The target is large ribosomal subunit protein bL9, from Bacteria candidate phyla.

Target sequence: MKVILLQDIENLGKKYDVKEVKAGYARNFLIPKGLVKSADQASLKWLKAQKKIKLEKTEEELKQIQELASKLDGLEINIPVKIGEEKQLFESINQQKISEKLKELGFNIKKSQIDLKEPIKEIGEFPIKLKLEHNLETEIRVIITEEK

Starting minibinder sequence: SNSGGELSEEQERELREFLRTVKMIEDLIQMIKDAIRRVLAGGNPREVRAEIASLLAQIKALRPRLQ

Predicted starting complex, target first:
């Protein structure tokens, strides 16, 4: 009997493939476990709808990522800090501080997305990599200045 | 005779063409993601923007086949 796969099944096929299988295997194992559907006209219409919905979702996610990446790429953020003598910071700048500054600017970037191995301890300009969705990565410039 | 709602040969052929078109679009989307990654990693933005525009045009041309 023909079935439509509802997930990837090792040694049978990928999600949404139409495959011929033994009727006993389908009726006694695959269908009861929700792994496949019978390949009938109603299931076909359902499959086409599911594929269209997934495709539209993926396209929307791509558009959102393009917009986010465009806004973040080359972004400069300024963090004014208090310094002591010899230009040492009273408090170092870590991932959390950078995340909070990005949030003030309207970017929801978690500290785990910020590639900073050691806190910043001096005034200057520091290129910082951000990890984005879909295995995308961008670089911002964190500018540490003296608070006046 | 068909009892129990079997798919016709035409319906199976239409499903295969539909799934092929979906796969083509999914592959184009993945290529766009890869191109965005190259731009963000400091690649040549002019060449990559042209690549992305071409891929988007291909998706637009394929979308009517999903109806």
């Amino acid at each position: 009997m023909k079935v439509i796969l509802l997930q990837d099944i090792e040694n049978l096929g990928k999600k949404y493939d139409v495959k011929e299988v033994k009727a006993g295997y389908a009726r006694n194992f695959l269908i009861p476990k929700g792994l496949v559907k019978s390949a009938d006209q109603a299931s076909l219409k359902w499959l086409k709808a599911q594929k269209k919905i997934k495709l539209e979702k993926t396209e929307e996610e791509l558009k959102q990522i393009q917009e986010l990446a465009s806004k973040l790429d080359g972004l400069e953020i300024n963090i004014p800090v208090k310094i002591g003598e010899e230009k040492q910071l009273f408090e170092s700048i870590n991932q959390q501080k950078i995340s909070e500054k990005l949030k003030e600017l309207g970017f929801n970037i978690k500290k785990s997305q910020i590639d900073l191995k050691e806190p910043i301890k001096e005034i200057g300009e520091f290129p910082i990599k951000l990890k984005l969705e879909h295995n995308l990565e961008t670089e911002i410039r964190v500018i540490i200045t003296e608070e006046k | 005779s068909n009892s129990g709602g079997e798919l016709s040969e035409e319906q199976e052929r239409e499903l295969r063409e539909f799934l092929r078109t979906v796969k083509m679009i999914e592959d184009l989307i993945q290529m766009i993601k890869d191109a965005i990654r190259r731009v963000l990693a400091g690649g040549n933005p002019r060449e990559v923007r042209a690549e992305i525009a071409s891929l988007l045009a291909q998706i637009k041309a394929l979308r009517p086949r999903l109806q």

Nothing here is measured; every structure and every effect on binding is a computed prediction.

## Step 1: Positions 7 and 37

Problem: Is Leu7Lys + Arg37Leu in the binder harmful or helpful to the complex?

Solution: Very harmful, by prediction. Binder Leu7 packs against target Ala39, Asp40, Gln41 and Leu44, whereas lysine finds no lasting partner. Leucine at 37 cannot make arginine's hydrogen bond to the target's Asn135 backbone, and the binder shifts. The parent sequence, our best design so far, changes only when a variant beats it, so it stays.

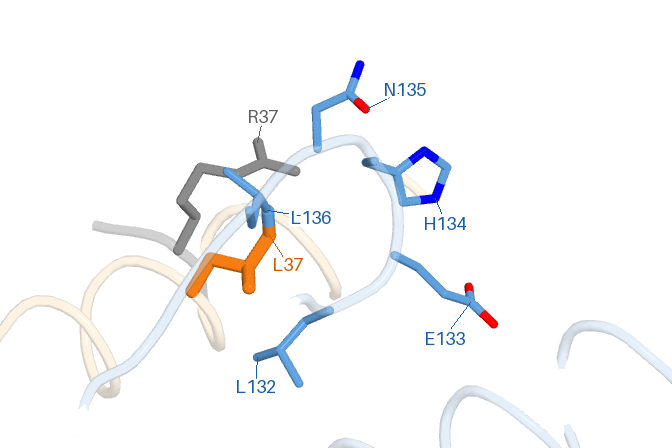
Arg37Leu, with the old side chain in gray, the new one in orange and target residues Leu132 to Leu136 in blue. The close-ups each come from a single predicted structure, whose polar contacts are dashed; the discussion ignores those that don't recur across predictions.

## Step 2: Positions 29 and 36

Problem: Plainly put, does Ile29Thr + Ile36Glu help or harm binding?

Solution: It harms predicted binding greatly. Binder Ile29 rests on target Thr58 and Glu59, while threonine only grazes Thr58. Glutamate at 36 leaves target Gln66 and Leu136 to hydrogen-bond with His134, and the pose moves. A charge may suit this partly nonpolar patch poorly, though either mutation could be responsible.

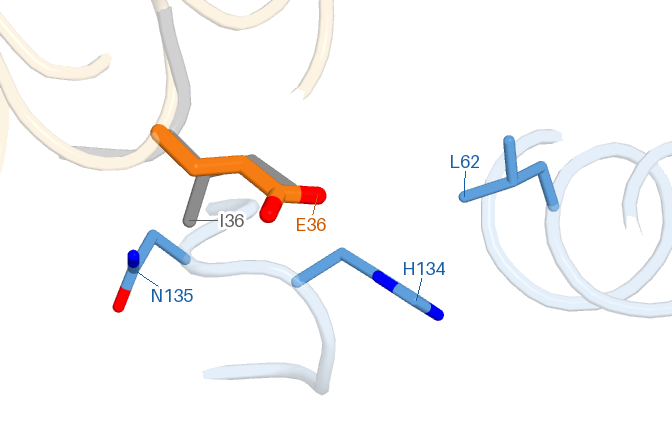
Ile36Glu near target Leu62, His134 and Asn135, with the old binder laid onto the new pose.

## Step 3: Positions 7 and 18

Problem: What does Leu7Glu + Phe18Leu do to binding?

Solution: It sharply weakens predicted binding. In the parent sequence, Leu7 covers the patch around target Leu44, and Phe18 lies against target Lys48, Lys51 and Lys52, whose long carbon stems can cradle a ring. The variant cannot be placed reliably, so its own contacts are unknown.

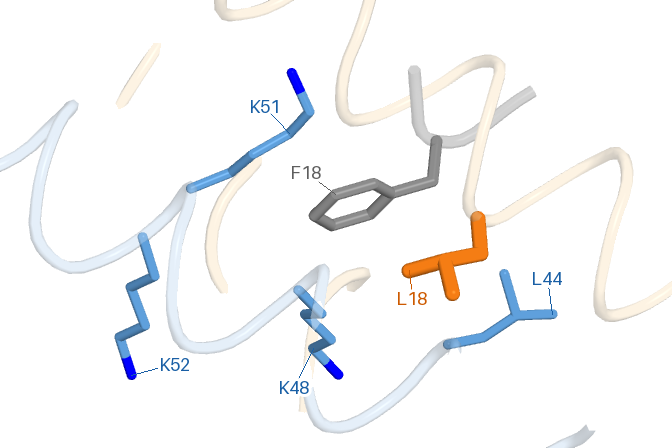
Phe18Leu with target Leu44, Lys48, Lys51 and Lys52.

## Step 4: Positions 63 and 66

Problem: Would you expect Arg63Tyr + Leu66Gln to improve, impair or maintain binding?

Solution: It is predicted to impair binding severely. Binder Arg63 forms a salt bridge with target Glu59. Tyrosine packs there and hydrogen-bonds to the target's Leu55 backbone, but lacks the charge, which may matter. Binder position 66 makes only glancing contact either way. The pose shifts, and binder Phe18 loses target Lys48 and Lys52.

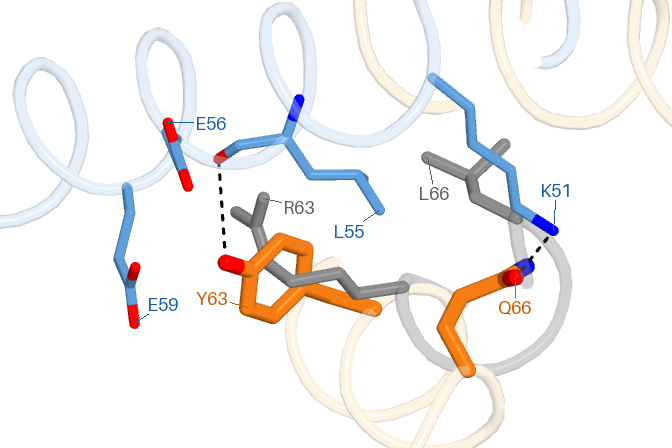
Arg63Tyr + Leu66Gln near target Lys51, Leu55, Glu56 and Glu59, with the old binder overlaid on the new pose.

## Step 5: Positions 15 and 37

Problem: Is Leu15Met + Arg37Tyr helpful or harmful to the complex?

Solution: Harmful, in the model. Methionine at 15 keeps target Leu44 but trades Val18 for Leu47. Tyrosine at 37 still meets target Leu136, without the hydrogen bond to Asn135, and binder Lys33 stops packing against target His134. A looser hold on this target loop is one possible cause.

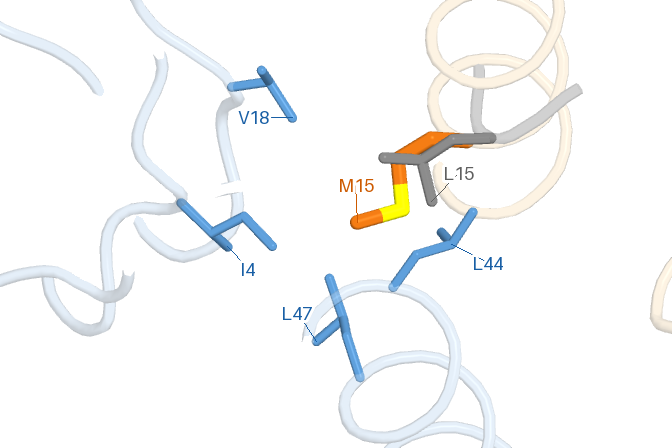
Leu15Met among target Ile4, Val18, Leu44 and Leu47.

## Step 6: Positions 12 and 29

Problem: Does Glu12Tyr + Ile29Asn help or harm binding?

Solution: Neither, really; predicted binding is about the same. Tyrosine at 12 gives up a salt bridge with target Lys2 and leans on Val18. Asparagine at 29 keeps target Thr58 and exchanges Glu59 for Leu62, suggesting that this position can accept a polar amide. Neither mutation is kept.

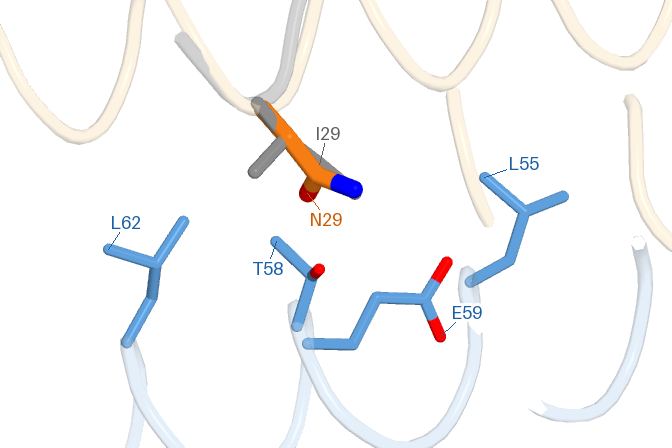
Ile29Asn beside target Leu55, Thr58, Glu59 and Leu62.

## Step 7: Positions 18 and 66

Problem: What happens to binding with Phe18Trp + Leu66Asp?

Solution: Predicted binding becomes much weaker. Tryptophan at 18 retains target Lys48 and Lys51 but loses Lys52, while aspartate at 66 loses leucine's faint contact with target Lys52 and Leu55. The binder repositions, and its Leu7 leaves target Leu44. The larger ring may fit less well, but we cannot separate its effect from the aspartate's.

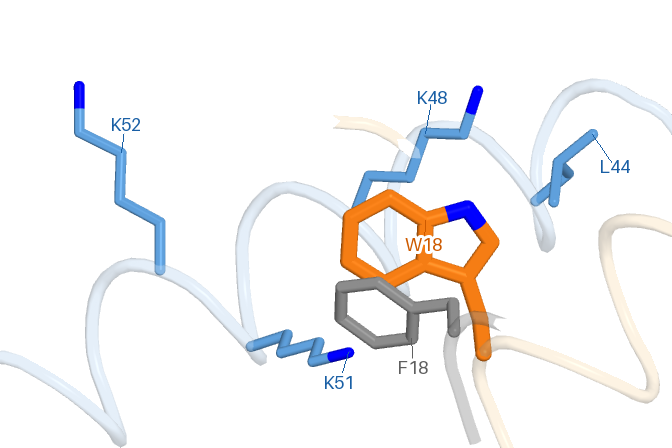
Phe18Trp with target Leu44, Lys48, Lys51 and Lys52.

## Step 8: Positions 4 and 18

Problem: What is your estimate: does Gly4Leu + Phe18Val improve, impair or maintain binding?

Solution: It likely impairs binding, according to the prediction. Binder position 4 has no stable target contact before or after. Valine at 18 picks up target Leu47 but loses Lys52, perhaps for lack of reach. A new salt bridge between binder Glu14 and target Lys48 does not rescue the variant.

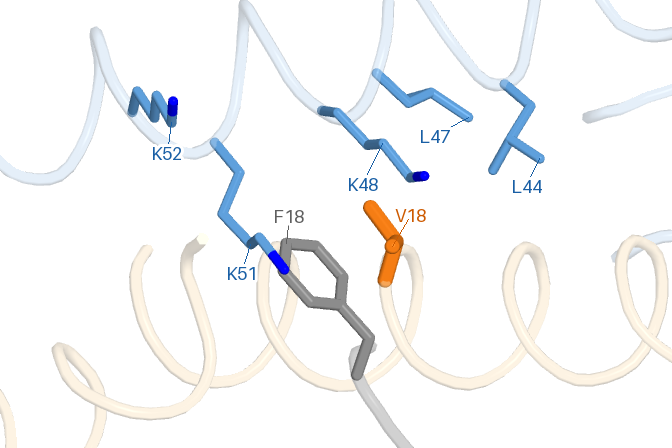
Phe18Val among target Leu44, Leu47, Lys48, Lys51 and Lys52.

## Step 9: Positions 56 and 66

Problem: Is Leu56Phe + Leu66Phe harmful or helpful to the complex?

Solution: Helpful, by prediction. Binder Leu56 has no steady partner on the target, but phenylalanine reaches from the second helix to target Glu59, Leu62 and Lys63. Binder Phe66 settles against target Lys52 and Leu55, which leucine only brushes, and adds a backbone hydrogen bond with Lys52. The rings plausibly bury more surface. Both mutations enter the parent sequence.

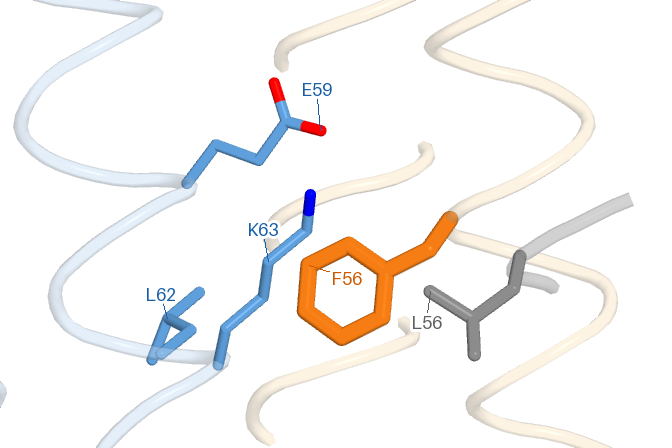
Leu56Phe with target Glu59, Leu62 and Lys63.

## Step 10: Positions 11 and 37

Problem: In plain terms, does Gln11Tyr + Arg37Thr help or harm binding?

Solution: It harms predicted binding badly. Tyrosine at 11 replaces a hydrogen bond to target Gln41 with packing against Gln41 and Leu44. Threonine at 37 hardly reaches target Leu136, where arginine rests. Either the missing bond or the shorter side chain could explain the loss.

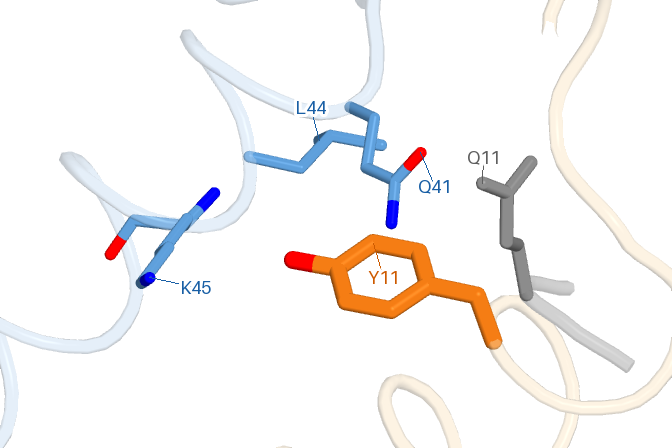
Gln11Tyr near target Gln41, Leu44 and Lys45.

## Step 11: Positions 33 and 40

Problem: What does Lys33Met + Leu40Glu do to binding?

Solution: It weakens modelled binding. Methionine at 33 preserves the contacts with target Leu62 and His134. Glutamate at 40 abandons leucine's packing against target Ala69, Leu132 and Thr138. It hydrogen-bonds to the backbone of target Glu137 but sits near that residue's negative charge, so repulsion and lost packing are reasonable suspects.

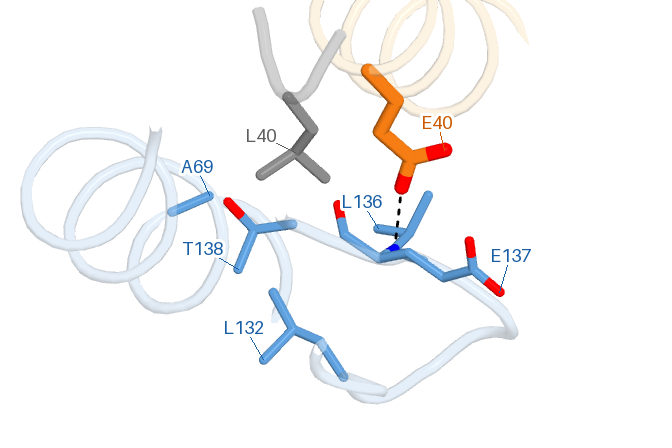
Leu40Glu with target Ala69, Leu132, Leu136, Glu137 and Thr138.

## Step 12: Positions 14 and 26

Problem: Should Glu14Leu + Glu26Thr improve, impair or maintain binding?

Solution: It is expected to maintain binding. Binder Glu14 only skims target Lys48, and leucine makes no persistent contact. Binder position 26 grazes target Leu55 with either side chain. Such marginal contacts presumably leave little to lose. The parent sequence is unchanged.

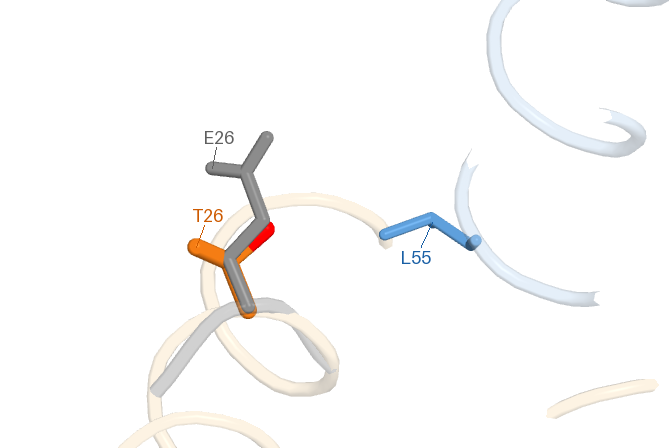
Glu26Thr beside target Leu55.

## Step 13: Positions 36 and 59

Problem: Is Ile36Arg + Ile59Tyr helpful or harmful to the complex?

Solution: Very harmful, as computed. Binder Ile36 nestles among target Leu62, Gln66 and Leu136, and arginine keeps only Leu136. Tyrosine at 59 turns a faint contact with target Glu59 into packing and a hydrogen bond, but the pose shifts. Together with step 2, this suggests that position 36 tolerates neither charge, although neither step isolates it.

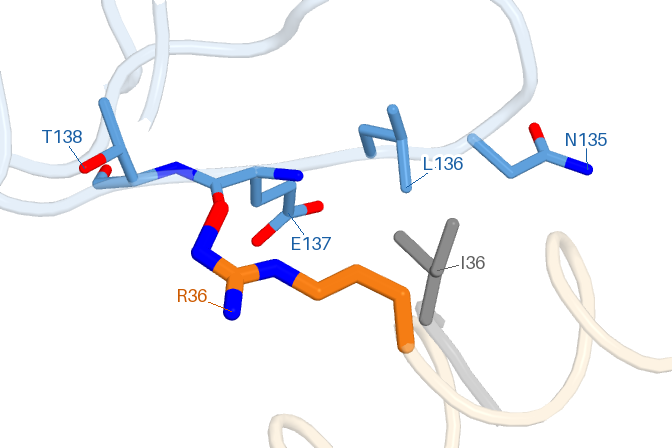
Ile36Arg near target Asn135 to Thr138, with the old binder superimposed on the new pose.

## Step 14: Positions 29 and 33

Problem: Does Ile29Thr + Lys33Tyr help or harm binding?

Solution: It harms predicted binding. Threonine at 29 keeps target Thr58 and adds Leu62, and tyrosine at 33 meets target Leu62 and His134 as lysine does. These contacts do not explain the result. The cost may lie elsewhere: binder Leu19 loses target Lys51, and binder Ile36 loses target Leu62.

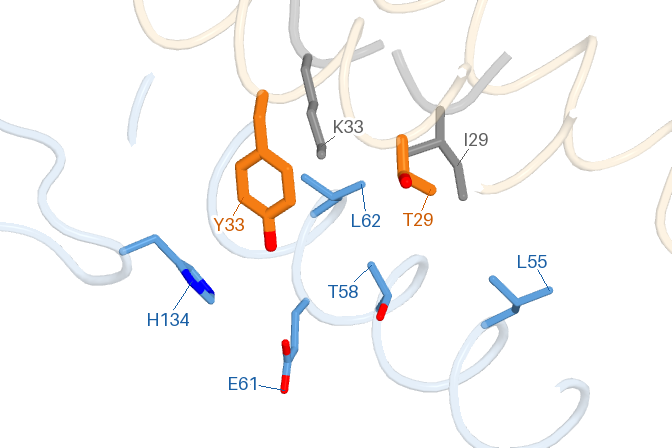
Ile29Thr + Lys33Tyr with target Leu55, Thr58, Glu61, Leu62 and His134.

## Step 15: Positions 52 and 63

Problem: How does Ile52Ser + Arg63His affect binding?

Solution: It weakens computed binding. Serine at 52 swaps packing against target Gln66 for a hydrogen bond. Histidine at 63 avoids placing a positive charge near target Lys63, but reduces the salt bridge with target Glu59 to a hydrogen bond. As in step 4, losing that charge pair may be costly.

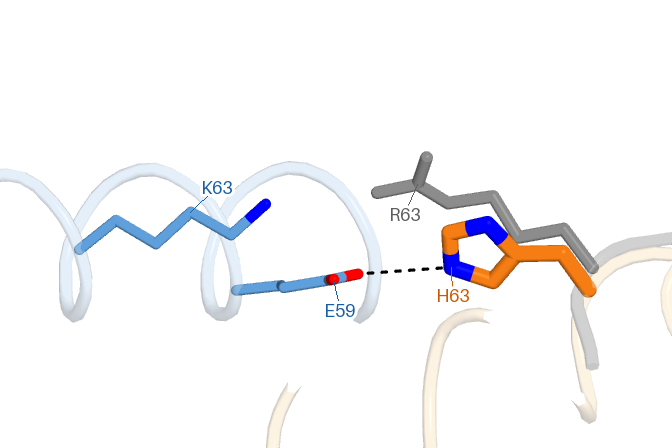
Arg63His with target Glu59 and Lys63.

## Step 16: Positions 37 and 66

Problem: Would you estimate that Arg37Lys + Phe66Leu improves, impairs or maintains binding?

Solution: It likely maintains binding, in the model. Lysine at 37, long and positive like arginine, still rests on target Leu136. Leucine at 66 loses packing with target Leu55 but keeps Lys52 and the backbone hydrogen bond. This hints that binder Phe56 supplies most of the gain in step 9. The parent sequence keeps Arg37 and Phe66.

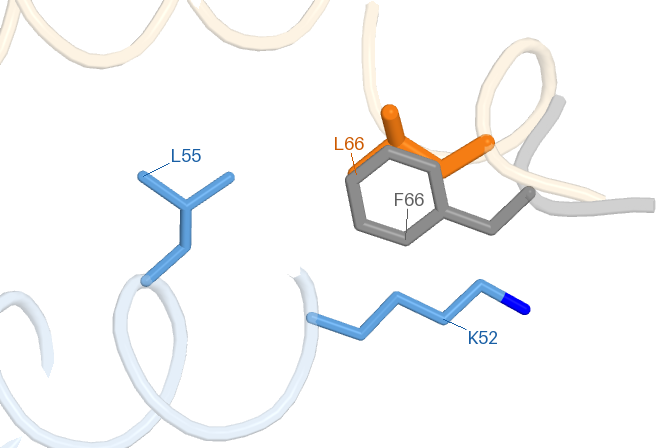
Phe66Leu beside target Lys52 and Leu55.

## Step 17: Positions 29 and 36

Problem: Is Ile29Gln + Ile36Leu harmful or helpful to the complex?

Solution: Helpful, the prediction says. Glutamine at 29 keeps target Thr58, adds Leu62 and hydrogen-bonds to the Leu55 backbone. Leucine at 36 retains target Leu62, Gln66 and Leu136 and also reaches Ile65, perhaps because it branches farther from the backbone while staying nonpolar. The credit belongs to the pair, and both enter the parent sequence.

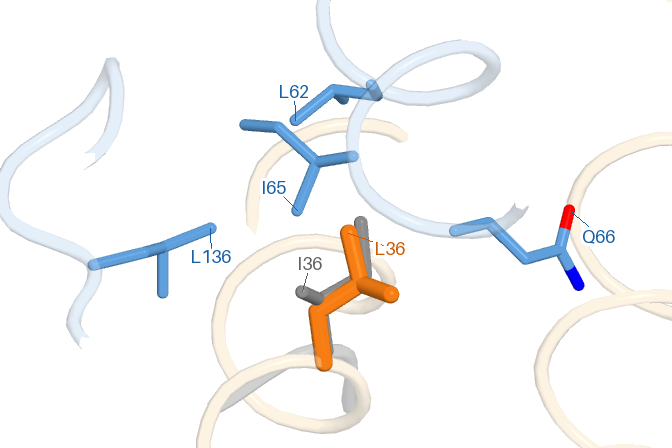
Ile36Leu among target Leu62, Ile65, Gln66 and Leu136.

## Step 18: Positions 2 and 56

Problem: Simply put, does Asn2Ser + Phe56Ala help or harm binding?

Solution: It harms predicted binding greatly. Binder position 2 has no lasting target contact in either form. Alanine at 56 keeps target Leu62 but loses Glu59 and Lys63, and binder Gln29 comes away from target Leu62. Removing the ring is the likelier cause, consistent with step 9.

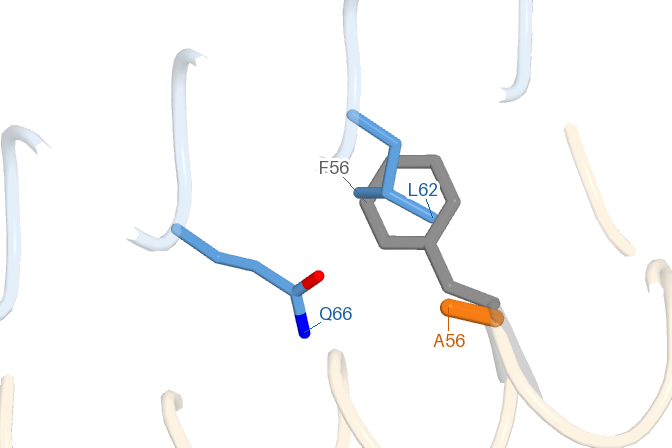
Phe56Ala near target Leu62 and Gln66, with the old binder laid onto the new pose.

## Step 19: Positions 37 and 67

Problem: What does Arg37Tyr + Gln67Phe do to binding?

Solution: It weakens predicted binding. Tyrosine at 37 keeps target Leu136, and phenylalanine at 67 packs against target Lys52 and Glu56, where glutamine only brushes Lys52. The contacts offer no clear explanation, though tyrosine at 37 also accompanies a loss in step 5.

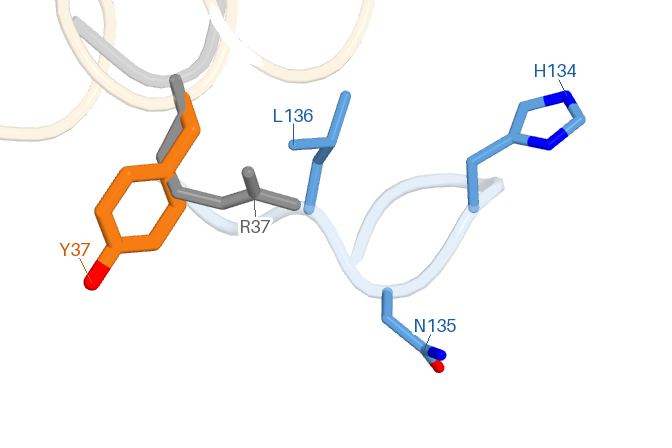
Arg37Tyr beside target His134, Asn135 and Leu136.

## What this target wants

The best design comes from step 17. It carries Ile29Gln + Ile36Leu + Leu56Phe + Leu66Phe and is predicted to bind far better than the start.

Final sequence: SNSGGELSEEQERELREFLRTVKMIEDLQQMIKDALRRVLAGGNPREVRAEIASLFAQIKALRPRFQ

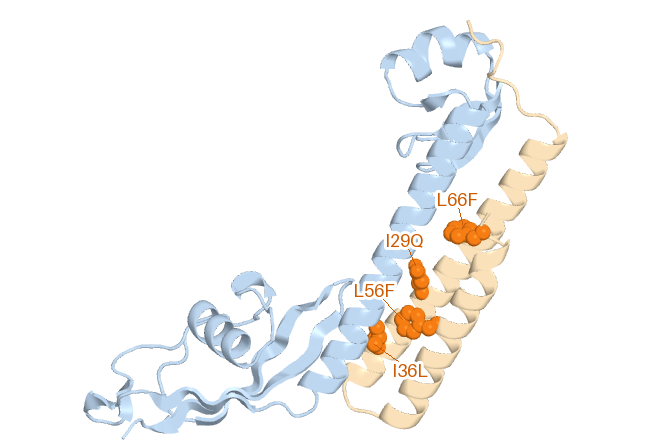
The whole final complex, with the target in pale blue, the binder in pale orange and side chains that differ from the start as orange spheres.

The predictions favor a long, mostly nonpolar binder face along the target's helical surface, though paired mutations make each positional preference an inference. At one end, binder Leu7 and Leu15 cover target Leu44, and Phe18 lies against target Lys48, Lys51 and Lys52. At the other, leucines at binder positions 36 and 40 cover the patch around target Ile65, Ala69 and Leu136, with arginine or lysine alongside at 37.

In between, the predictions favor glutamine at 29 to reach the target's Leu55 backbone, phenylalanine at 56 across target Glu59, Leu62 and Lys63, and arginine at 63 to pair with target Glu59. Binder position 66 appears to accept phenylalanine or leucine.

They disfavor binders with a charge at 7, 36 or 40, a smaller or bulkier replacement for Phe18, an uncharged residue at 37 or 63, alanine at 56, or a polar side chain at 66. Above all, they advise against giving up nonpolar packing to gain a hydrogen bond.